The target is an RNA-binding protein from Gammaproteobacteria, or possibly one domain of it. Its binding site combines a helical surface with neighbouring loops and strands, and the binder is an antibody Fv.

Target sequence: MVIMLFNVPADASVDELRDFLAGHGMSDASDLELVPGDGSQPAATFRLPVSASVAETVAEHLKGKVWREHVLGAQALLMTSH

Starting design: VH: QVQLVQSGAEVKKPGSSVKVSCKASGYTSTLYASHWVRQAPGQGLEWIGYIIPSLGLTEYNQKFKDKATITADESTNTAYMELSSLRSEDTAVYYCARDGEDGLYWGQGTLVTVSS VL: DIQMTQSPSTLSASVGDRVTITCSASSSVKDLHWYQQKPGKAPKLLIYTVSNLASGVPARFSGSGSGTEFTLTISSLQPDDFATYYCHQDYKPPWTFGQGTKVEVK

Co-folded model of the target and the binder:
Amino acid sequence: MVIMLFNVPADASVDELRDFLAGHGMSDASDLELVPGDGSQPAATFRLPVSASVAETVAEHLKGKVWREHVLGAQALLMTSH
Amino acid sequence: QVQLVQSGAEVKKPGSSVKVSCKASGYTSTLYASHWVRQAPGQGLEWIGYIIPSLGLTEYNQKFKDKATITADESTNTAYMELSSLRSEDTAVYYCARDGEDGLYWGQGTLVTVSS
Amino acid sequence: DIQMTQSPSTLSASVGDRVTITCSASSSVKDLHWYQQKPGKAPKLLIYTVSNLASGVPARFSGSGSGTEFTLTISSLQPDDFATYYCHQDYKPPWTFGQGTKVEVK
């Protein structure tokens, strides 16, 4: 399952994202990617080896977490079944 | 490969409680959900709830929220479910299961019998 | 809650038969799994995410469907396939199972 983080620090690196996720119990996260967007709000994506419903619970847990003074948004991307 | 080994069968009196354990071995990841499912004699499967131990998060089927308490000990890779105020209708096989992208991986089951 | 209804509840069949079991959800689900259970044993995963065959499961098993209607098919029933089959949705809590379909010797 893929989770998208919103409002990440604009200068964050993949290594910093990995460390943040590991510090929150998600060291199994893979396919870490920074999404530059159109410049309005930096985002990131990562994959967890869990069901869609568990991924939604993880996303709700991440909403409102603070990373380098940024309050994060999060959403599970339900890209299943093909 | 992950193996889930549950504690042994229990015989309990009405009004008492029971705590069932589920130890995982063979492979450990830092993020997982541990589920509990029951099957009454001759009946189908009912999901009770789960815990994500690394996040300290639980989710319950509302039917069981006043009956079951799910906990975990990450240091021993063990999940627990406590059933309170046991009644005869709580007689069932209780399974633990681990969540994955490709469905549930099950323990062997624990029979809990509630009788006078 | 998403109610899962299986049909038929019991099916009598012979070795070599094509067996079809259906699962109907009360609202749309994106994740549906099929499990096989034999007496005294834990359920065993057969099909995950509608149509993907689990590791070590024979190719005579297949799954299909979308939305609210899903099908498990056994193309040529074998003696090892007499068991009870459950569909399971883990899309929205509470996760629910179908009531089961018992496939028994005719």

H: and L: mark the heavy and light chains, each numbered sequentially, and residues without a prefix are the target's. All structures and binding effects here are computed, and however plausible, none has been measured. Each variant is compared with the reference, the best design so far.

Do H:p.Tyr50Leu and H:p.Glu59Tyr make this binder stickier, given that H:Tyr50 hydrogen-bonds to Thr57 and H:Glu59 has no steady contact?

No, it is predicted to be far less sticky. The variant cannot be placed reliably on the target, so its contacts are unknown. Leucine lacks the hydroxyl for bonding to Thr57, but either substitution could be responsible.

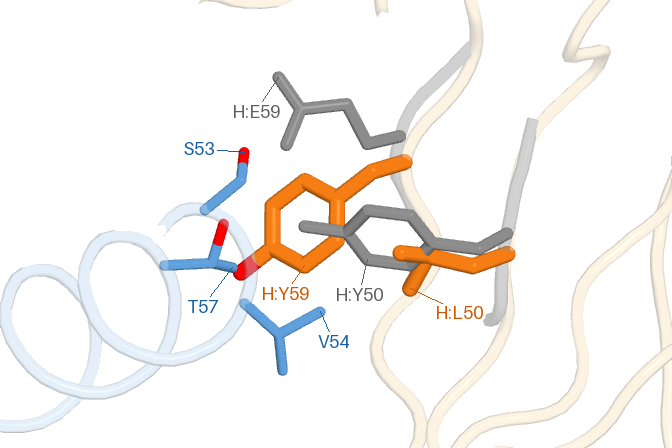
H:p.Tyr50Leu and H:p.Glu59Tyr are overlaid on the earlier pose near Ser53, Val54 and Thr57, with old side chains gray, new ones orange and target residues blue. These views use one predicted model apiece and draw its polar contacts as dashes; the text follows the consensus of the predictions, so the two can differ.

True or false: H:p.Leu31Asp with L:p.Tyr91Phe strengthens binding? H:Leu31 rests against Leu48 and Val50 and makes a backbone hydrogen bond to Asp28, while L:Tyr91 grazes Ser53, Glu56 and Leu78.

False; predicted binding gets weaker. H:Asp31 has no steady contact, L:Phe91 only brushes Ser53 and Glu56, and H:Tyr32 takes over at Leu48 and Val50. A carboxylate probably suits this nonpolar patch beside acidic Asp28 poorly, though its effect is not isolated.

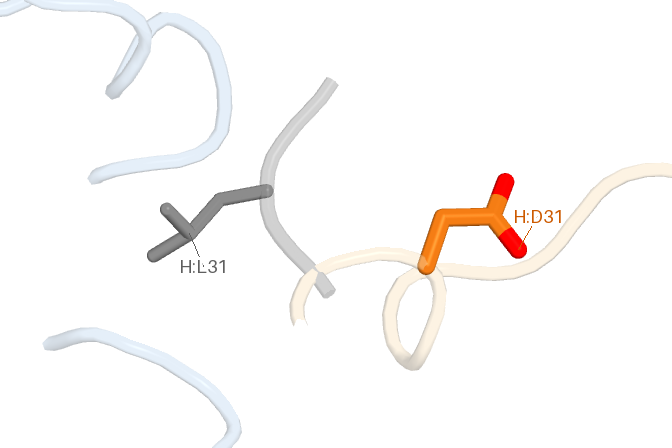
H:p.Leu31Asp is shown with the old binder overlaid on the new pose and no target residue close enough to draw.

What does H:p.Ala33Thr, at a position just touching Val54, do to affinity?

It lowers the predicted affinity. Threonine touches Val54 just as lightly, so the contacts do not explain the loss.

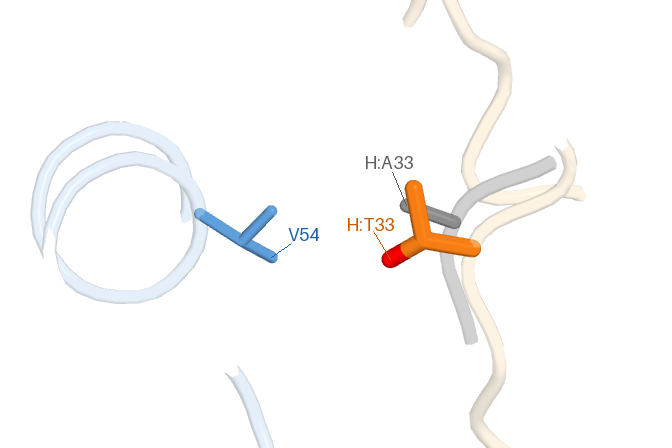
H:p.Ala33Thr is shown beside Val54.

Do H:p.Gly100Leu and L:p.Asp31Tyr strengthen the binder's hold, when the glycine only skims Val50 and Ser51, and the aspartate Ala52?

Yes, the modelled hold strengthens, and this variant becomes the reference. L:Tyr31 lies against Ala52, Glu56 and Leu78 and hydrogen-bonds to Glu56. H:Leu100 merely grazes Ser51, and H:Leu31 now reaches Val58. Replacing a negative charge near Glu56 with a broad, hydrogen-bonding ring plausibly helps, although the credit belongs to the pair.

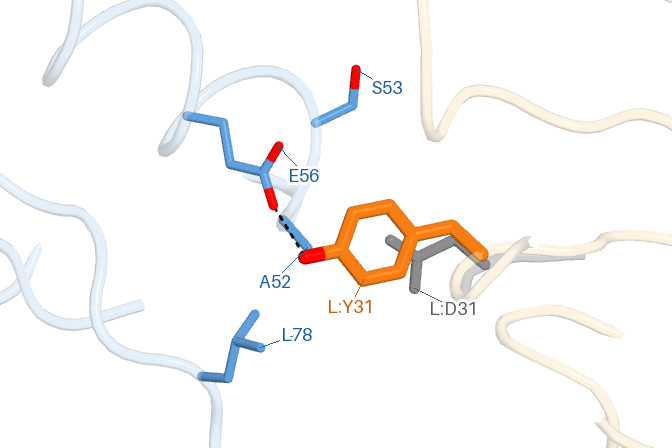
L:p.Asp31Tyr is shown near Ala52, Ser53, Glu56 and Leu78, with the old binder overlaid on the new pose.

Could you say whether L:p.Lys30Ser, replacing a lysine with no steady target contact, is favourable for binding?

It is predicted to be neutral, and the reference stays. Serine finds no partner either, so the side chain probably matters little in this pose. H:Leu31 loses its contact with Val58 at no evident cost.

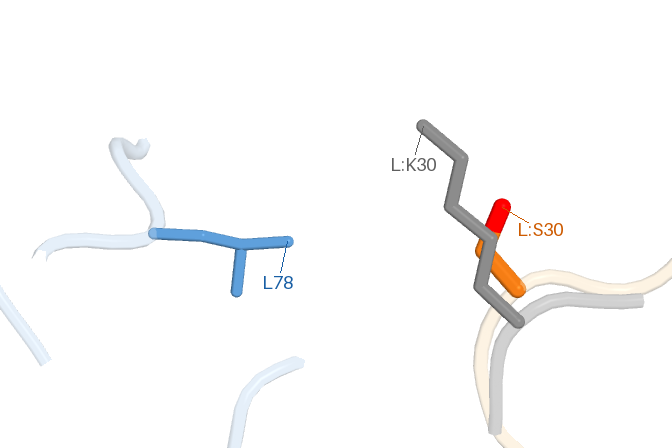
L:p.Lys30Ser is shown with Leu78.

Say we introduce H:p.Leu31Tyr, H:p.Ser54Asn and L:p.Asp90Glu. H:Leu31 has its Asp28 bond and touches Leu48, Val50 and Val58; H:Ser54 sits against Gly25 and bonds to its backbone; L:Asp90 sits against Ser53 with a backbone hydrogen bond. Gain, loss or no real change?

A large predicted loss. H:Tyr31 spreads further, onto Gly25 and Met26, but loses the Asp28 bond. H:Asn54 and L:Glu90 still hydrogen-bond to their partners but no longer nestle against them. The larger side chains may fit less well, though none can be singled out.

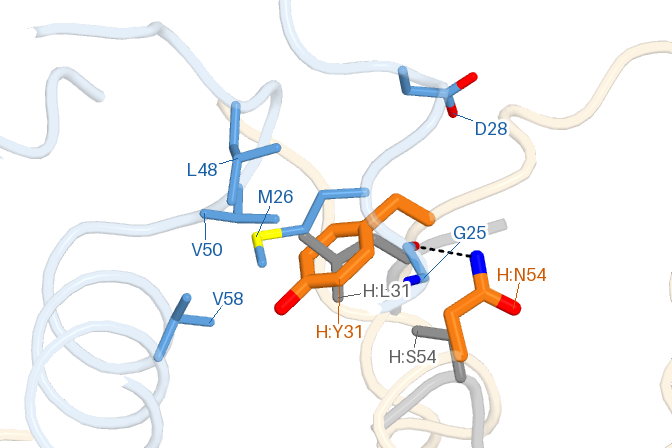
H:p.Leu31Tyr and H:p.Ser54Asn are shown with Gly25, Met26, Asp28, Leu48, Val50 and Val58.

Does H:p.Leu31Asn alone make the binder stickier, replacing the leucine that meets Asp28, Leu48, Val50 and Val58?

No, it is computed to be less sticky. Asparagine bonds to the Gly25 backbone and touches Met26 and Leu48, but gives up Asp28, Val50 and Val58. In this pose, leucine seems the better fit to the nonpolar patch.

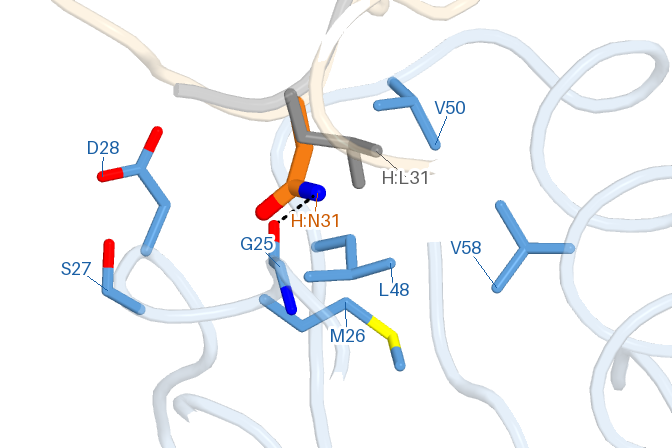
H:p.Leu31Asn is shown among Gly25, Met26, Asp28, Leu48, Val50 and Val58.

True or false: combining H:p.Leu31Asn, H:p.Leu100Ser and L:p.Trp95Gln strengthens binding? H:Leu31 occupies that same patch, H:Leu100 grazes Ser51, and L:Trp95 leans on Ser53.

True, predicted binding improves, and all three substitutions enter the reference. The pose shifts. H:Ser100 forms a backbone-to-backbone hydrogen bond with Ser51, and L:Gln95 bonds to Ser53. H:Asn31 has no steady contact, while H:Tyr32 engages Met26 and Asp28, and L:Tyr31 leaves Glu56. Smaller polar residues may let the binder settle differently against the serines, which would explain why a substitution unfavourable alone is tolerated here.

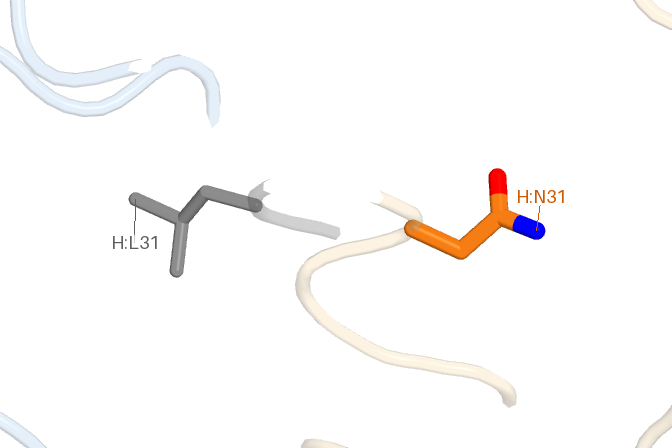
H:p.Leu31Asn is shown with the old binder overlaid on the new pose and no target residue within drawing range.

What does H:p.Ile52Asp do to affinity, now that the isoleucine rests on Val54?

It sharply lowers the predicted affinity. Aspartate makes no steady contact, and H:Tyr32 lets go of Met26 and Asp28. A short, charged side chain is probably a poor partner for this nonpolar side of the helix.

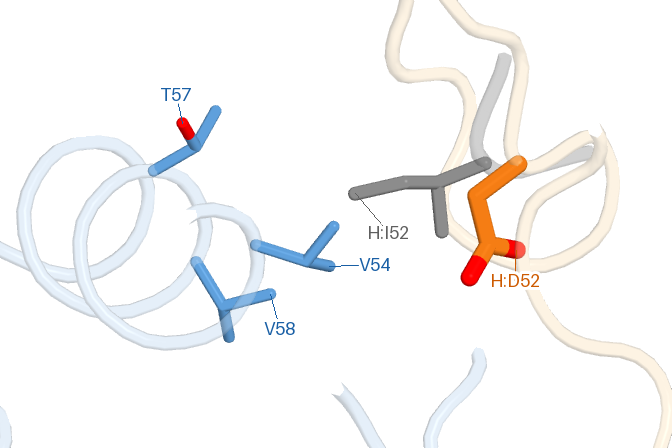
H:p.Ile52Asp is shown near Val54, Thr57 and Val58.

Does H:p.Ile52Tyr, replacing the same isoleucine on Val54, strengthen the hold?

Yes, the predicted hold is stronger, making this the reference. The ring spans Val50, Val54 and Val58, and likely helps by covering more nonpolar surface. Nearby, H:Asn31 bonds to Ser27 and touches Asp28 as H:Thr30 leaves Asp28, and H:Leu55 replaces H:Tyr32 against Met26.

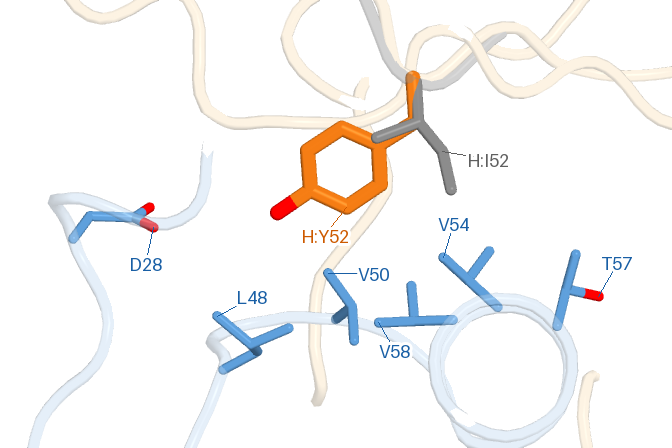
H:p.Ile52Tyr is shown with Asp28, Leu48, Val50, Val54, Thr57 and Val58.

Would you call L:p.Tyr31Lys with L:p.Asp90Met favourable? L:Tyr31 now lies against Met1, Ala52 and Met79 and bonds to the Met79 backbone, while L:Asp90 touches Ser51 and pairs backbones with Ser53.

No, the prediction is unfavourable. L:Met90 preserves the aspartate's contacts, but L:Lys31 only brushes Met1, Ala52 and Leu78, and L:Gln95 loses a bond to Ser51. Removing the ring is the likelier cause, though it is not tested alone.

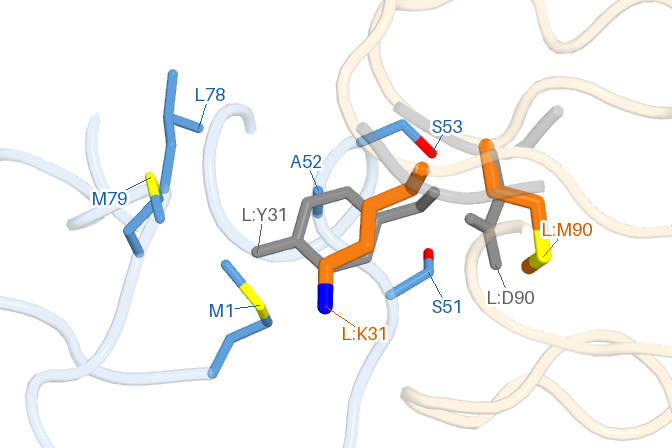
L:p.Tyr31Lys and L:p.Asp90Met are shown with Met1, Ser51, Ala52, Ser53, Leu78 and Met79.

Say we introduce L:p.Lys30Ser into the current reference, where the lysine skims Met79 and Thr80. Gain, loss or no real change?

A predicted gain, and it is carried forward. Serine tucks against Met79 and hydrogen-bonds to the backbone of Met79 and Ser81. The substitution was neutral earlier, so the altered pose has probably brought the target's tail within reach.

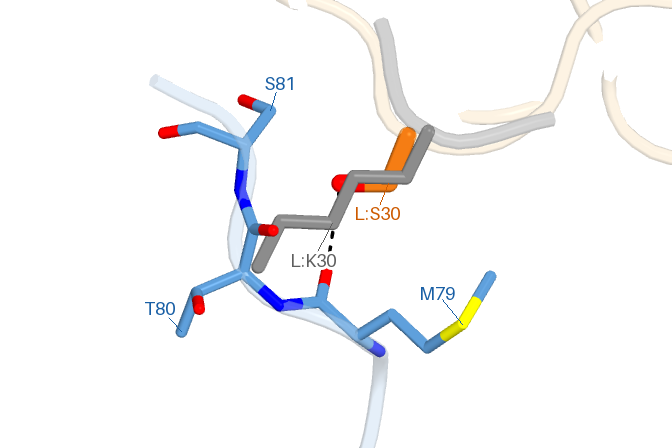
L:p.Lys30Ser is shown beside Met79, Thr80 and Ser81.

Does L:p.Ser30His make the binder stickier than serine does with those bonds to Met79 and Ser81?

No, it is predicted to be about equally sticky, so serine stays. Histidine lies against Met79 and Thr80 and bonds to the Thr80 backbone, apparently trading one grip on the tail for a comparable one.

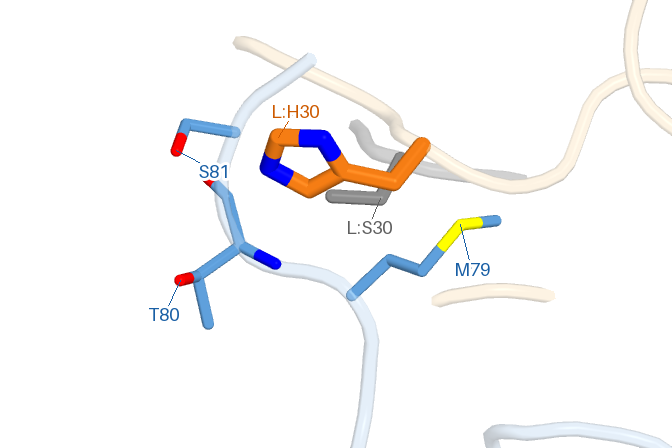
L:p.Ser30His is shown beside Met79, Thr80 and Ser81.

True or false: L:p.Ser28Thr, at a position grazing Ser81, strengthens binding?

False; computed binding is essentially unchanged, and the reference stands. Threonine also just grazes Ser81, so its extra methyl seems to add little. Elsewhere, H:Glu101 gains a backbone bond with Val50, while L:Lys92 sits less closely against Glu56.

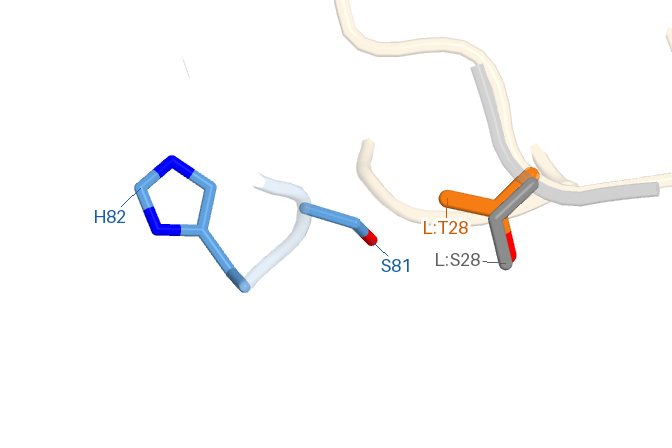
L:p.Ser28Thr is shown near Ser81 and His82.

What do L:p.Tyr31Lys and L:p.Lys92Asn do to affinity, given that the tyrosine engages Met1, Ala52 and Met79 and the lysine forms a salt bridge with Glu56?

They lower the predicted affinity. L:Lys31 hardly reaches Met1, L:Asn92 offers Glu56 a hydrogen bond without the opposite charge, and L:Ser30 loses the tail. Both substitutions may contribute, and the ring may also help position its neighbour.

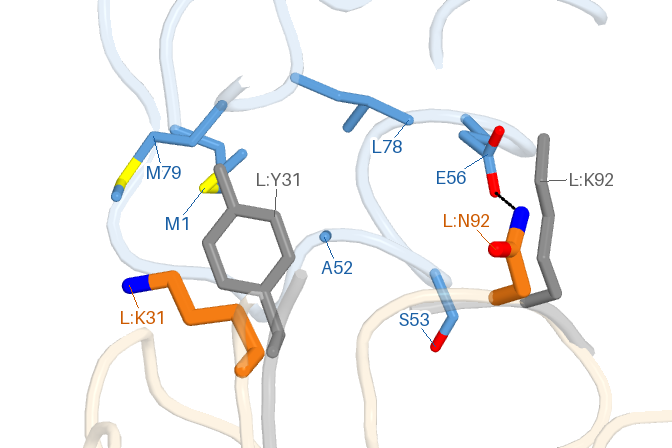
L:p.Tyr31Lys and L:p.Lys92Asn are shown with Met1, Ala52, Ser53, Glu56, Leu78 and Met79.

Does H:p.Leu57Tyr strengthen the hold where leucine rests on Val58 and His61?

No, the modelled hold weakens. Tyrosine meets the same residues and H:Ala33 gains contact with Val54, so the contacts leave this loss unexplained.

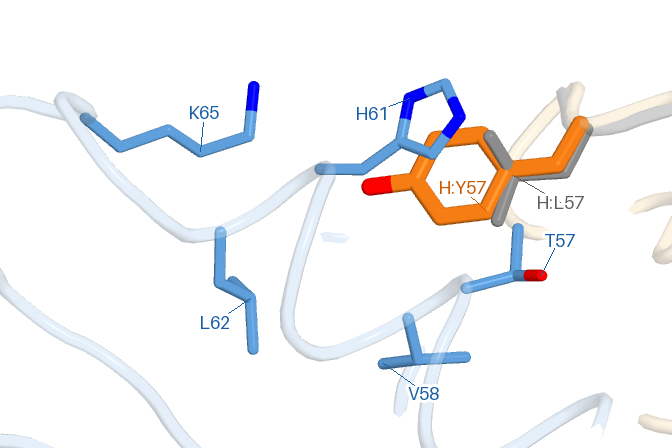
H:p.Leu57Tyr is shown near Thr57, Val58, His61, Leu62 and Lys65.

The best design overall carries H:p.Leu31Asn, H:p.Ile52Tyr, H:p.Gly100Ser, L:p.Lys30Ser, L:p.Asp31Tyr and L:p.Trp95Gln. It is predicted to bind far better than the starting design, with a confidently modelled interface.

Final design: VH: QVQLVQSGAEVKKPGSSVKVSCKASGYTSTNYASHWVRQAPGQGLEWIGYIYPSLGLTEYNQKFKDKATITADESTNTAYMELSSLRSEDTAVYYCARDSEDGLYWGQGTLVTVSS VL: DIQMTQSPSTLSASVGDRVTITCSASSSVSYLHWYQQKPGKAPKLLIYTVSNLASGVPARFSGSGSGTEFTLTISSLQPDDFATYYCHQDYKPPQTFGQGTKVEVK

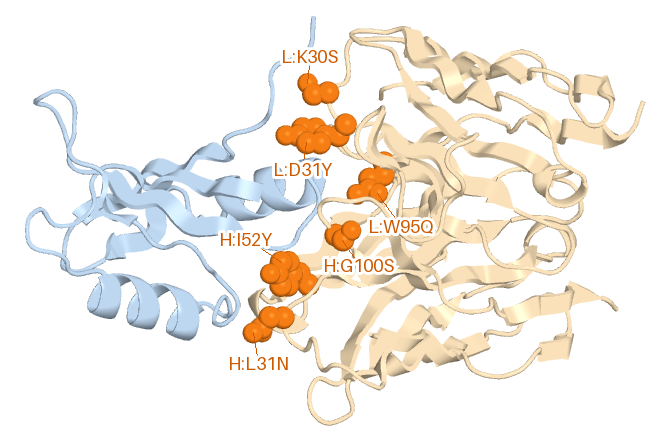
The final complex is shown with the target pale blue, the binder pale orange and the side chains that differ from the start as orange spheres.

What does this target want from a binder?

The predictions favour nonpolar cover for Val50, Val54 and Val58, with tyrosine at H:52, flanked by H:Tyr50, H:Leu55 and H:Leu57. Ser51 and Ser53 suit hydrogen-bonding partners, supplied by the backbone or side chains of H:Asp99, H:Ser100, L:Asp90 and L:Gln95. Toward the target's ends, the favoured arrangement is a tyrosine at L:31 against Met1, Ala52 and Met79, with serine or histidine at L:30 bonding to the tail's backbone. The best model also pairs opposite charges, H:Glu101 with Arg47 and L:Lys92 with Glu56.

The predictions argue against aspartate at H:52 and against enlarging H:Ala33 to threonine or H:Leu57 to tyrosine. Less certainly, since other substitutions came along, they disfavour lysine at L:31, aspartate or tyrosine at H:31, and leucine at H:50. Choices at H:31 and L:30 appear to depend on the pose, so they are worth revisiting whenever the binder shifts.